User: The target is the yeast cell wall synthesis Kre9/Knh1-like N-terminal domain-containing protein from Agaricineae, possibly just one domain of it: MRAAVALLAFASSAFAYTVTFPGQNQPWGDSGSNKLTWTKVSTDKQNFTVVLDNQSISGFTPQVLAALVDGASGSTDLNPPNPGWQDGSGYRINLVQDENNLSTIYAQSTQFDIKPSNGSSSTTSKKCDSFFFP

The starting minibinder is: QSELERFFDELERLIERGNRREFIRTLRELEERFGELNEEFSQFFRLARQFLRFYERHGGDPDNPGQIEQTFNNFAYLFRRFRRQIERRLRQ

Predicted complex (target, then binder):
């Protein structure tokens, strides 16, 4: 009886979040806030948690950058963790269900770098610094 | 209803003042009084409990104030949307 073959026909839904920035050749800077952008389809979950990970760094602990992000907005700015963004390669962003369900990944970016900023990554944007929590 | 509106007004005031501790306390009181009133309340409080867990885990962590602020602002948006939905229904 060779009934096990039926499990290979599992069809995934055509819906999915897709991270559109950052990604390969679209790095983050290491100073100030960084932008995350994505697309969603109507059947995707409404909210997600953003996690920064790096499998290329031994002992890297995934970092929750924000929770309860509204998936319909298509973009958000993300504040740096303390002591700031660390330069490097091999980073990925995971959009996950929540902090207690990090393995429930709705989307993952391609690998990207965090690189030195040249001092004025957004010369017209100054909103985030004025609302920064002490 | 007028008690519910007082909760909504107080929560909004606490958002505007950035008083997170009192916001959390008042949010828990709202849940206690109205959390199972109907499906809209139940859905909102599912998100509210996710927020409350995040705050319990990270709220005392001085190393990540930006992530705490971002998540609080995300939840404040969800609260304002929920409030608007409920207030529209009360006018019916």
């Amino acid at each position: 009886m060779r009934a096990a073959v039926a499990l290979l026909a599992f069809a995934s839904s055509a819906f999915a979040y897709t991270v559109t920035f950052p990604g390969q050749n679209q790095p983050w800077g290491d100073s100030g806030s960084n932008k995350l952008t994505w697309t969603k389809v109507s059947t995707d979950k409404q909210n997600f948690t953003v996690v920064l990970d790096n499998q290329s760094i031994s002992g890297f602990t995934p970092q929750v950058l924000a929770a309860l992000v509204d998936g319909a907005s298509g973009s958000t700015d993300l504040n740096p963790p303390n002591p700031g963004w660390q330069d490097g390669s091999g980073y990925r962003i995971n959009l996950v269900q929540d902090e207690n369900n990090l393995s429930t990944i709705y989307a993952q970016s391609t690998q990207f770098d965090i690189k030195p900023s040249n001092g004025s990554s957004s010369t017209t944007s100054k909103k985030c610094d004025s609302f920064f929590f002490p | 209803q007028s008690e519910l509106e007082r909760f909504f007004d107080e929560l909004e005031r606490l958002i505007e003042r950035g008083n997170r501790r009192e916001f959390i306390r008042t949010l828990r009181e709202l849940e206690e009084r109205f959390g199972e009133l109907n499906e809209e309340f139940s859905q909102f409080f599912r998100l509210a409990r996710q927020f409350l867990r995040f705050y319990e885990r990270h709220g005392g962590d001085p190393d990540n104030p930006g992530q705490i602020e971002q998540t609080f602002n995300n939840f404040a948006y969800l609260f304002r949307r929920f409030r608007r939905q409920i207030e529209r229904r009360l006018r019916q």

Where do they meet?

Expert: The binder's third and fourth helices lie against target strands and loops, from Val64 to Asp70, from Thr76 to Asn79, and at Asp98 and Glu99. All structures and effects here are computed, not measured. Each mutant of the binder is built on and compared with the incumbent, the best design so far.

User: What does Leu47→Thr/Gln70→Ser/Asn73→His do?

Expert: Leu47 touches target Leu68, Gln70 meets target Ala66 and hydrogen-bonds to Thr76 and the Asp77 backbone, and Asn73 has no stable partner. The mutant is predicted to impair binding severely, and no reliable complex emerges. Serine may be too short for Gln70's bonds, though no substitution is isolated.

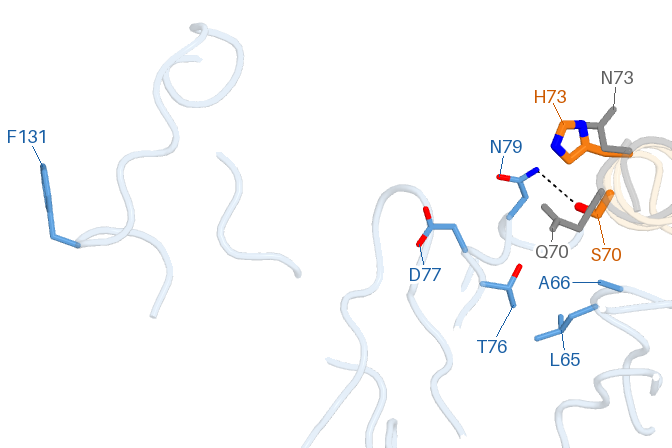
Gln70→Ser and Asn73→His near target Ala66, Thr76 and Asp77, with old side chains gray, new ones orange and target residues blue. Dashes in these pictures mark polar contacts in a single prediction; the text goes by what most predictions agree on, which may be fewer bonds.

User: And Gly18→Arg/Asp63→Gly/Tyr77→His?

Expert: Gly18 has no lasting contact, Asp63 grazes target Asn82, and Tyr77 rests against target Asp70. This combination is predicted to improve binding and becomes the incumbent. His77 adds a hydrogen bond to target Asp70, binder Arg81 forms a salt bridge there, and binder Leu47 reaches target Asn47. Better pairing with the acid plausibly helps, but Arg18 and Gly63 could contribute despite gaining no contacts.

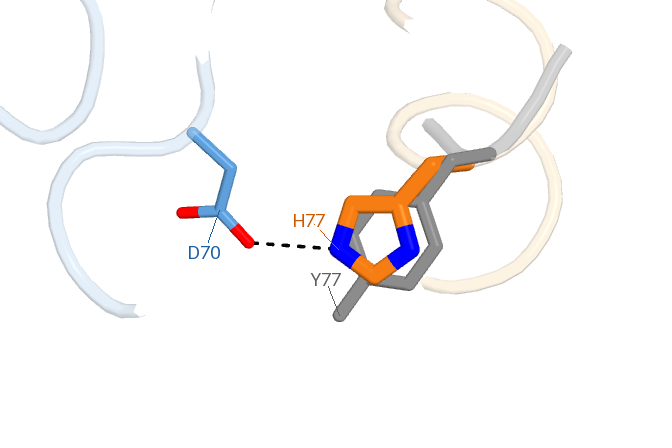
Tyr77→His beside target Asp70.

User: What about Phe51→Ser/Arg53→Thr/Arg81→Tyr?

Expert: Phe51 covers target Leu68, Arg53 brushes target Asn100, and Arg81 pairs with target Asp70. Predicted binding is greatly impaired, with no dependable placement of the binder. Losing hydrophobic cover, the salt bridge or both could account for it.

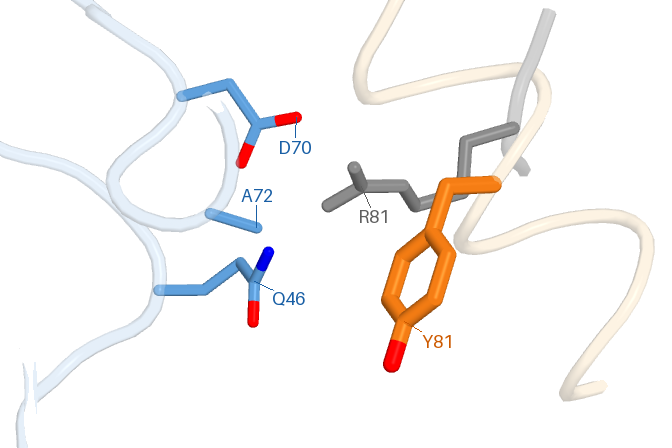
Arg81→Tyr near target Gln46, Asp70 and Ala72.

User: How does Arg53→Gly/Gln67→Arg/Thr71→Phe fare?

Expert: Arg53 skims target Asn100, Gln67 meets target Leu65 and bonds to the Asn79 backbone, and Thr71 sits against target Ala67, bonding to its backbone. These substitutions are predicted to impair binding sharply and leave the arrangement uncertain. Phenylalanine lacks threonine's hydroxyl and may crowd the site, while glycine may loosen the helix.

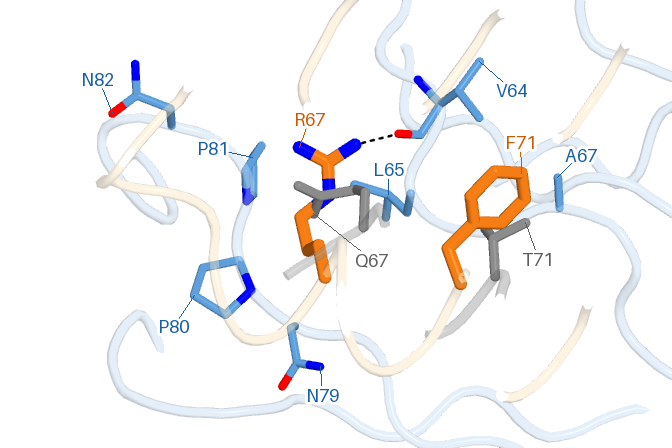
Gln67→Arg and Thr71→Phe near target Leu65, Ala67 and Asn79.

User: And Phe54→Tyr/Gln70→Leu/Phe75→Leu?

Expert: Phe54 touches target Ala67 and Phe75 target Leu68, while Gln70 bonds to target Thr76 and the backbones of Asp77 and Asn79. The prediction is a large impairment of binding. Tyr54 and Leu75 keep their partners, and Tyr54 adds target Val64. Leu70 stays against target Ala66 but cannot hydrogen-bond, making it the likeliest cause.

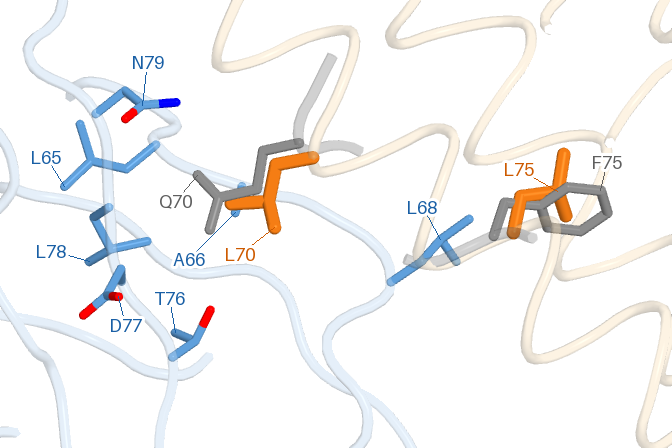
Gln70→Leu and Phe75→Leu with target Ala66, Leu68, Thr76 and Asp77.

User: What does Gln85→Ala do?

Expert: Gln85 has no persistent target contact. Alanine is predicted to leave binding essentially unchanged, so the incumbent stays. Ala85 has no partner either, and binder His58's loss of packing against target Glu99 apparently costs little.

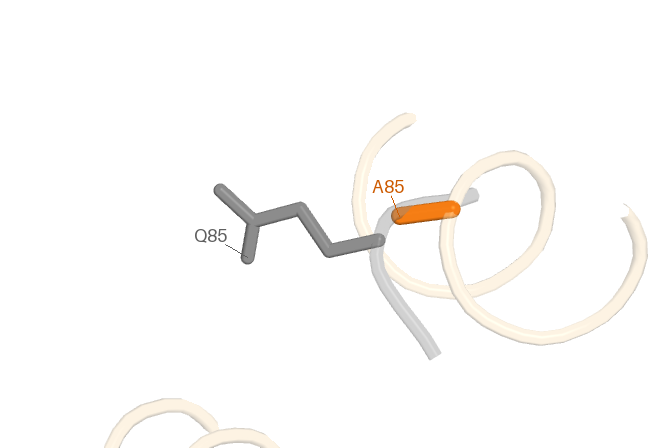
Gln85→Ala, with no target residue close enough to draw.

User: What about Gly66→His/Gln70→Ala/Arg81→Glu?

Expert: Gly66's backbone bonds to target Asn79, Gln70 bonds to target Thr76, Asp77 and Asn79, and Arg81 pairs with target Asp70. Together the changes are predicted to impair binding heavily. His66 merely leans on target Asn79, Ala70 loses contact, and Glu81 only grazes target Gln46. The lost polar bonds probably all contribute, and glutamate may repel target Asp70.

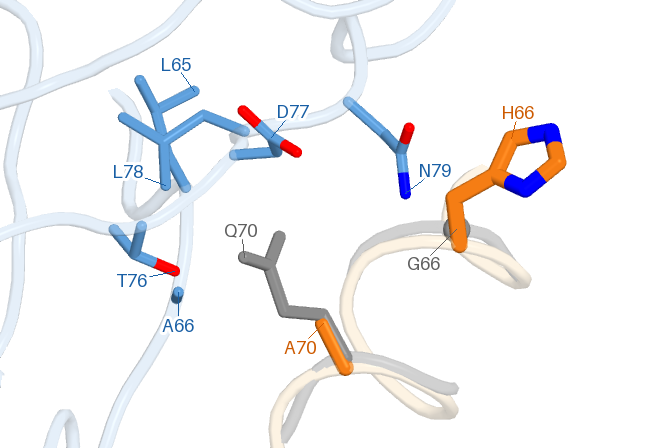
Gln70→Ala and Gly66→His near target Thr76, Asp77 and Asn79.

User: And Gln50→Ser?

Expert: Gln50 lies against target Leu68 and Asp98. Serine is predicted to impair binding. It hardly reaches target Leu68 and loses Asp98, and a new contact between binder Phe54 and target Val64 does not compensate. Side-chain length seems to matter here.

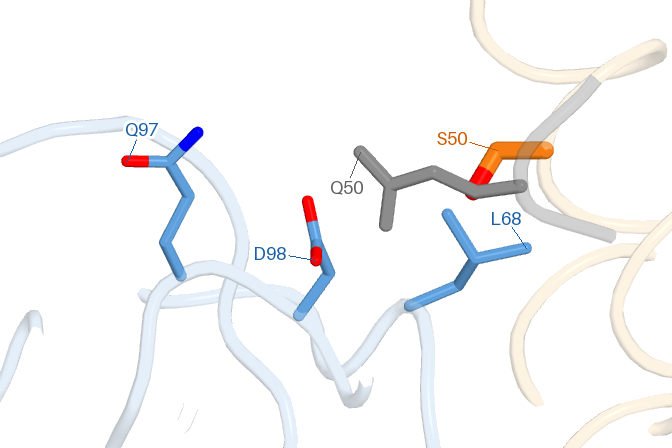
Gln50→Ser near target Leu68, Gln97 and Asp98.

User: How about Asn64→Tyr/Phe75→Ser/Leu78→Arg?

Expert: Asn64 brushes target Asn82, Phe75 and Leu78 both meet target Leu68, and Leu78 also touches target Asn47. Binding is predicted to be badly impaired, and the model finds no convincing complex. Surrounding the target's leucine with serine and charged arginine may be responsible.

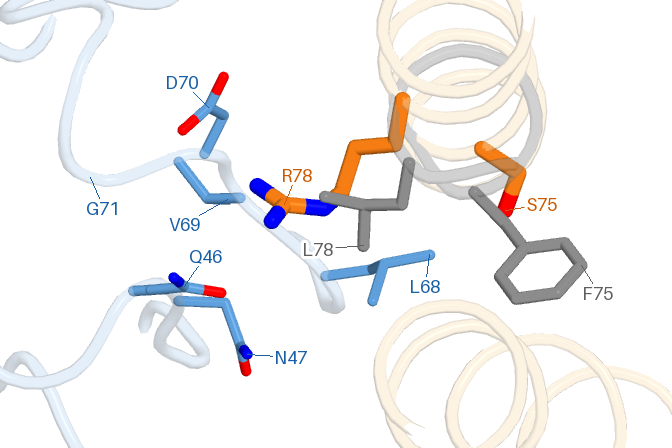
Leu78→Arg and Phe75→Ser around target Asn47, Leu68 and Asp70.

User: And Arg53→Tyr/Arg57→Val/His77→Lys?

Expert: Arg53 skims target Asn100, Arg57 forms a salt bridge with target Glu99 and bonds to Asn100, and His77 bonds to target Asp70. This mutant is predicted to impair binding substantially. Tyr53 only brushes target Glu99 and Asn100, while Val57 and Lys77 find no stable partners. Both acids lose an interaction, and lysine's charge apparently cannot replace histidine's fit.

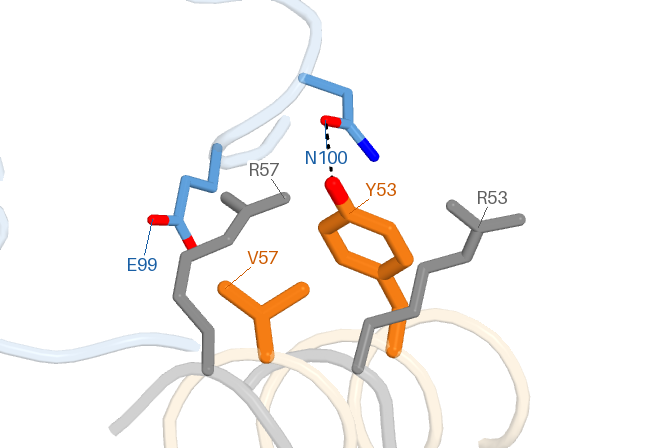
Arg57→Val and Arg53→Tyr near target Glu99 and Asn100.

User: What does Gln50→Glu/Gly66→Asn/Phe75→Met do?

Expert: Gln50 touches target Leu68 and Asp98, Gly66's backbone bonds to target Asn79, and Phe75 meets target Leu68. The trio is predicted to improve binding and is carried forward. Asn66 lies against target Asn79 and bonds to the Pro80 backbone. Glu50 and Met75 keep target Leu68, although Glu50 brings a like charge near Asp98. Binder Thr71 gains target Leu68, and binder Leu78 gains target Asp70. The fit may be closer overall, but the credit cannot be divided.

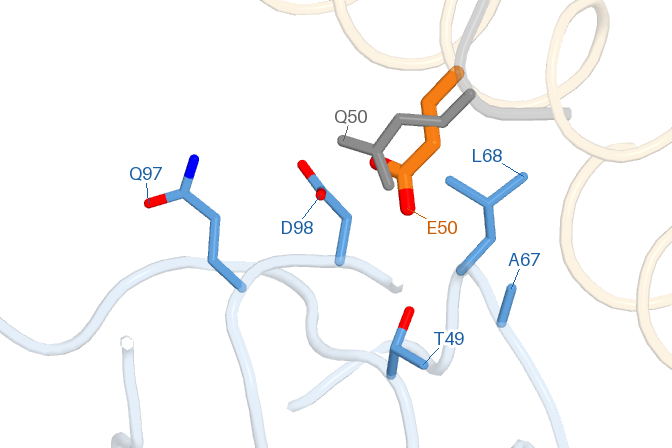
Gln50→Glu near target Leu68, Gln97 and Asp98.

User: What about Phe54→Leu?

Expert: Phe54 rests against target Ala67. Leucine is predicted to impair binding markedly. It contacts target Glu99 instead, and binder Arg57 and His58 lose their packing there, His58 also losing its hydrogen bond. A new backbone bond from binder Gly63 to target Asn82 does not offset this. The ring probably both covers target Ala67 and keeps its neighbours in position.

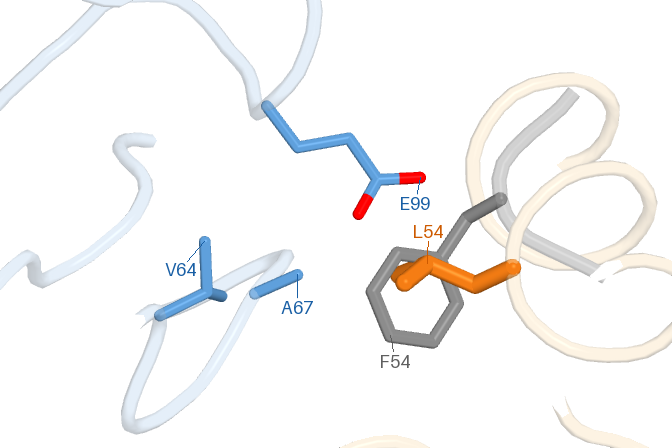
Phe54→Leu among target Val64, Ala67 and Glu99.

User: And Arg57→Tyr/Leu78→Ile/Arg81→Gln?

Expert: Arg57 engages target Glu99 and Asn100, Leu78 touches target Asn47, Leu68 and Asp70, and Arg81 pairs with that Asp70. A major impairment of binding is predicted. Tyr57 and Gln81 only graze the acids, Ile78 loses target Asp70, and binder Thr71 loses target Leu68. The missing salt bridges are the likeliest explanation.

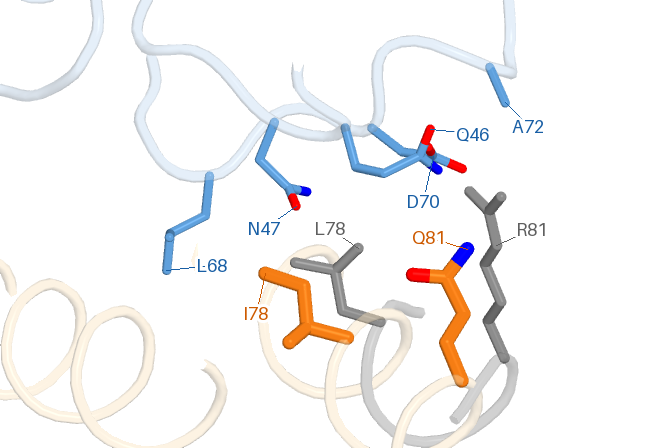
Leu78→Ile and Arg81→Gln near target Asn47, Leu68 and Asp70.

User: How does Gln67→Phe/Gln70→His/His77→Val fare?

Expert: In this incumbent, Gln67 bonds to the backbone of target Val64, Gln70 to that of target Asp77, and His77 to target Asp70. The mutant is predicted to impair binding severely, yielding no trustworthy arrangement. Valine cannot keep the His77 bond, and the new rings may fit poorly against the target backbone.

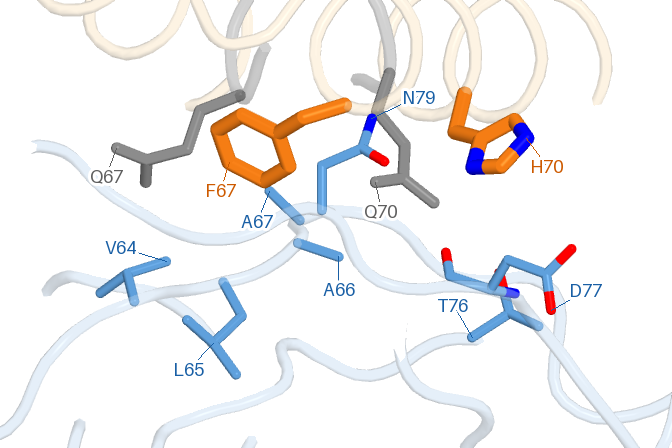
Gln70→His and Gln67→Phe near target Val64, Ala66 and Asp77.

User: And Leu47→His?

Expert: Leu47 touches target Asn47 and Leu68. Histidine is predicted to impair binding greatly. It keeps both contacts and adds a hydrogen bond to target Asn47, while binder Thr71 loses target Leu68. The contacts do not explain so large a drop, though burying a polar ring may be costly.

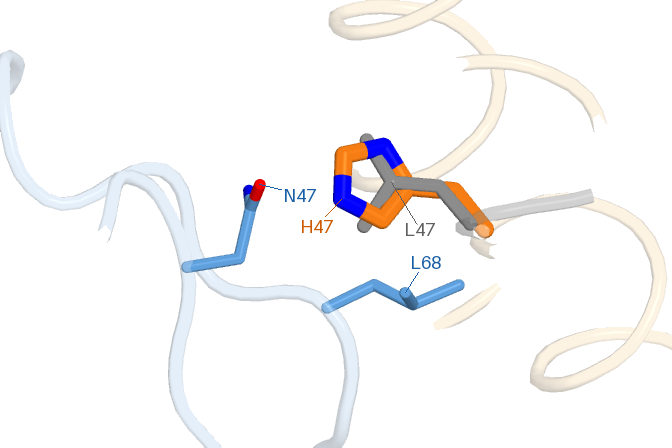
Leu47→His beside target Asn47 and Leu68.

User: What about Leu47→Phe/Glu50→Ser/Arg57→Val?

Expert: Leu47 meets target Asn47 and Leu68, Glu50 also meets that Leu68, and Arg57 engages target Glu99 and Asn100. Predicted binding is heavily impaired, and the binder's position is unresolved. Ser50 was already unfavorable alone and Val57 cannot form a salt bridge, so Phe47's share is unclear.

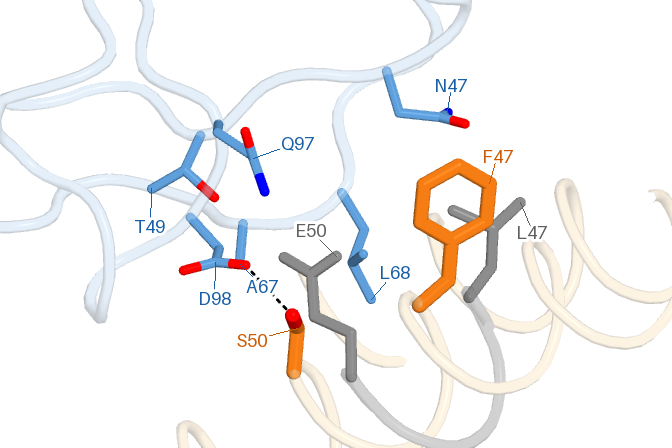
Glu50→Ser and Leu47→Phe near target Asn47, Leu68 and Asp98.

User: And Leu78→Asn?

Expert: Leu78 lies against target Asn47, Leu68 and Asp70. Asparagine is predicted to leave binding about the same, so leucine stays. Asn78 bonds to target Asn47 and the Leu68 backbone, and binder Arg81 gains target Gln46. Polar bonds seem to compensate for the lost packing.

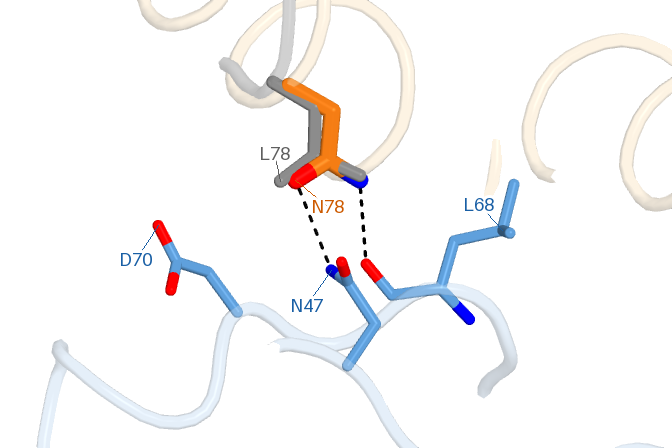
Leu78→Asn with target Asn47, Leu68 and Asp70.

User: What does Gln67→Leu do?

Expert: Gln67 bonds to the backbone of target Val64. Leucine is predicted to improve binding, giving a new incumbent. Leu67 nestles against target Val64, Leu65 and Ala66. Elsewhere, binder Glu50 bonds to target Asn47 and binder Gly63 to target Asn82, while binder Leu47 and Thr71 lose target Leu68. Covering this nonpolar stretch is probably worth more than the glutamine's bond.

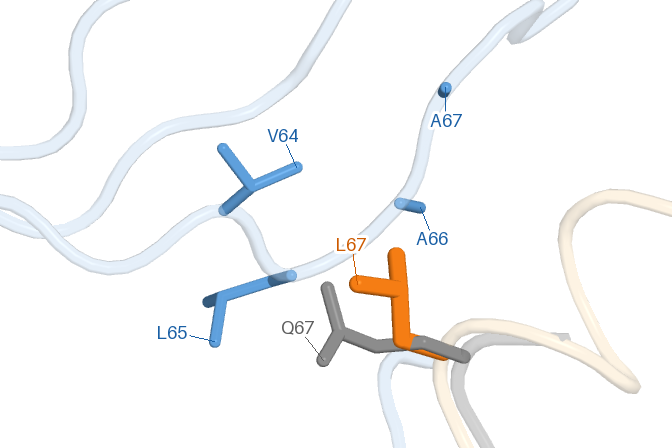
Gln67→Leu against target Val64, Leu65, Ala66 and Ala67.

User: Which design comes out best?

Expert: That incumbent has a confidently modelled interface and is predicted to improve binding greatly over the start. It carries Gly18→Arg/Gln50→Glu/Asp63→Gly/Gly66→Asn/Gln67→Leu/Phe75→Met/Tyr77→His: QSELERFFDELERLIERRNRREFIRTLRELEERFGELNEEFSQFFRLAREFLRFYERHGGDPGNPNLIEQTFNNMAHLFRRFRRQIERRLRQ

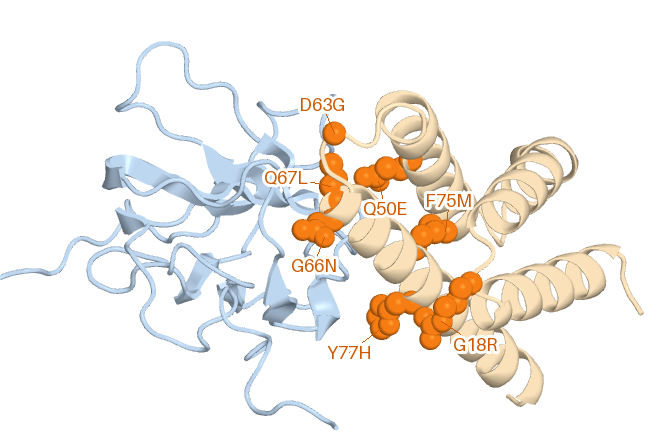
The final complex, with the target pale blue, the binder pale orange and side chains that differ from the start as orange spheres.

User: So what does this target want?

Expert: The predictions favor nonpolar cover for target Val64 through Leu68, supplied by binder Leu67, Phe54, Phe51 and Met75. Single substitutions support leucine at binder positions 47 and 67, the ring at 54 and a long side chain at 50. Position 78 accepts leucine or asparagine, and 85 tolerates alanine.

Around that patch they favor polar partners: binder Asn66, Gln70, Thr71 and Asn74 for the target backbone, Arg57 and His58 for target Glu99, and His77 and Arg81 for target Asp70. That evidence is less direct, coming from combined substitutions or contacts alone. The predictions argue against serine at binder position 50, leucine at 54 and histidine at 47, and against combinations that remove Gln70 or either salt-bridging arginine.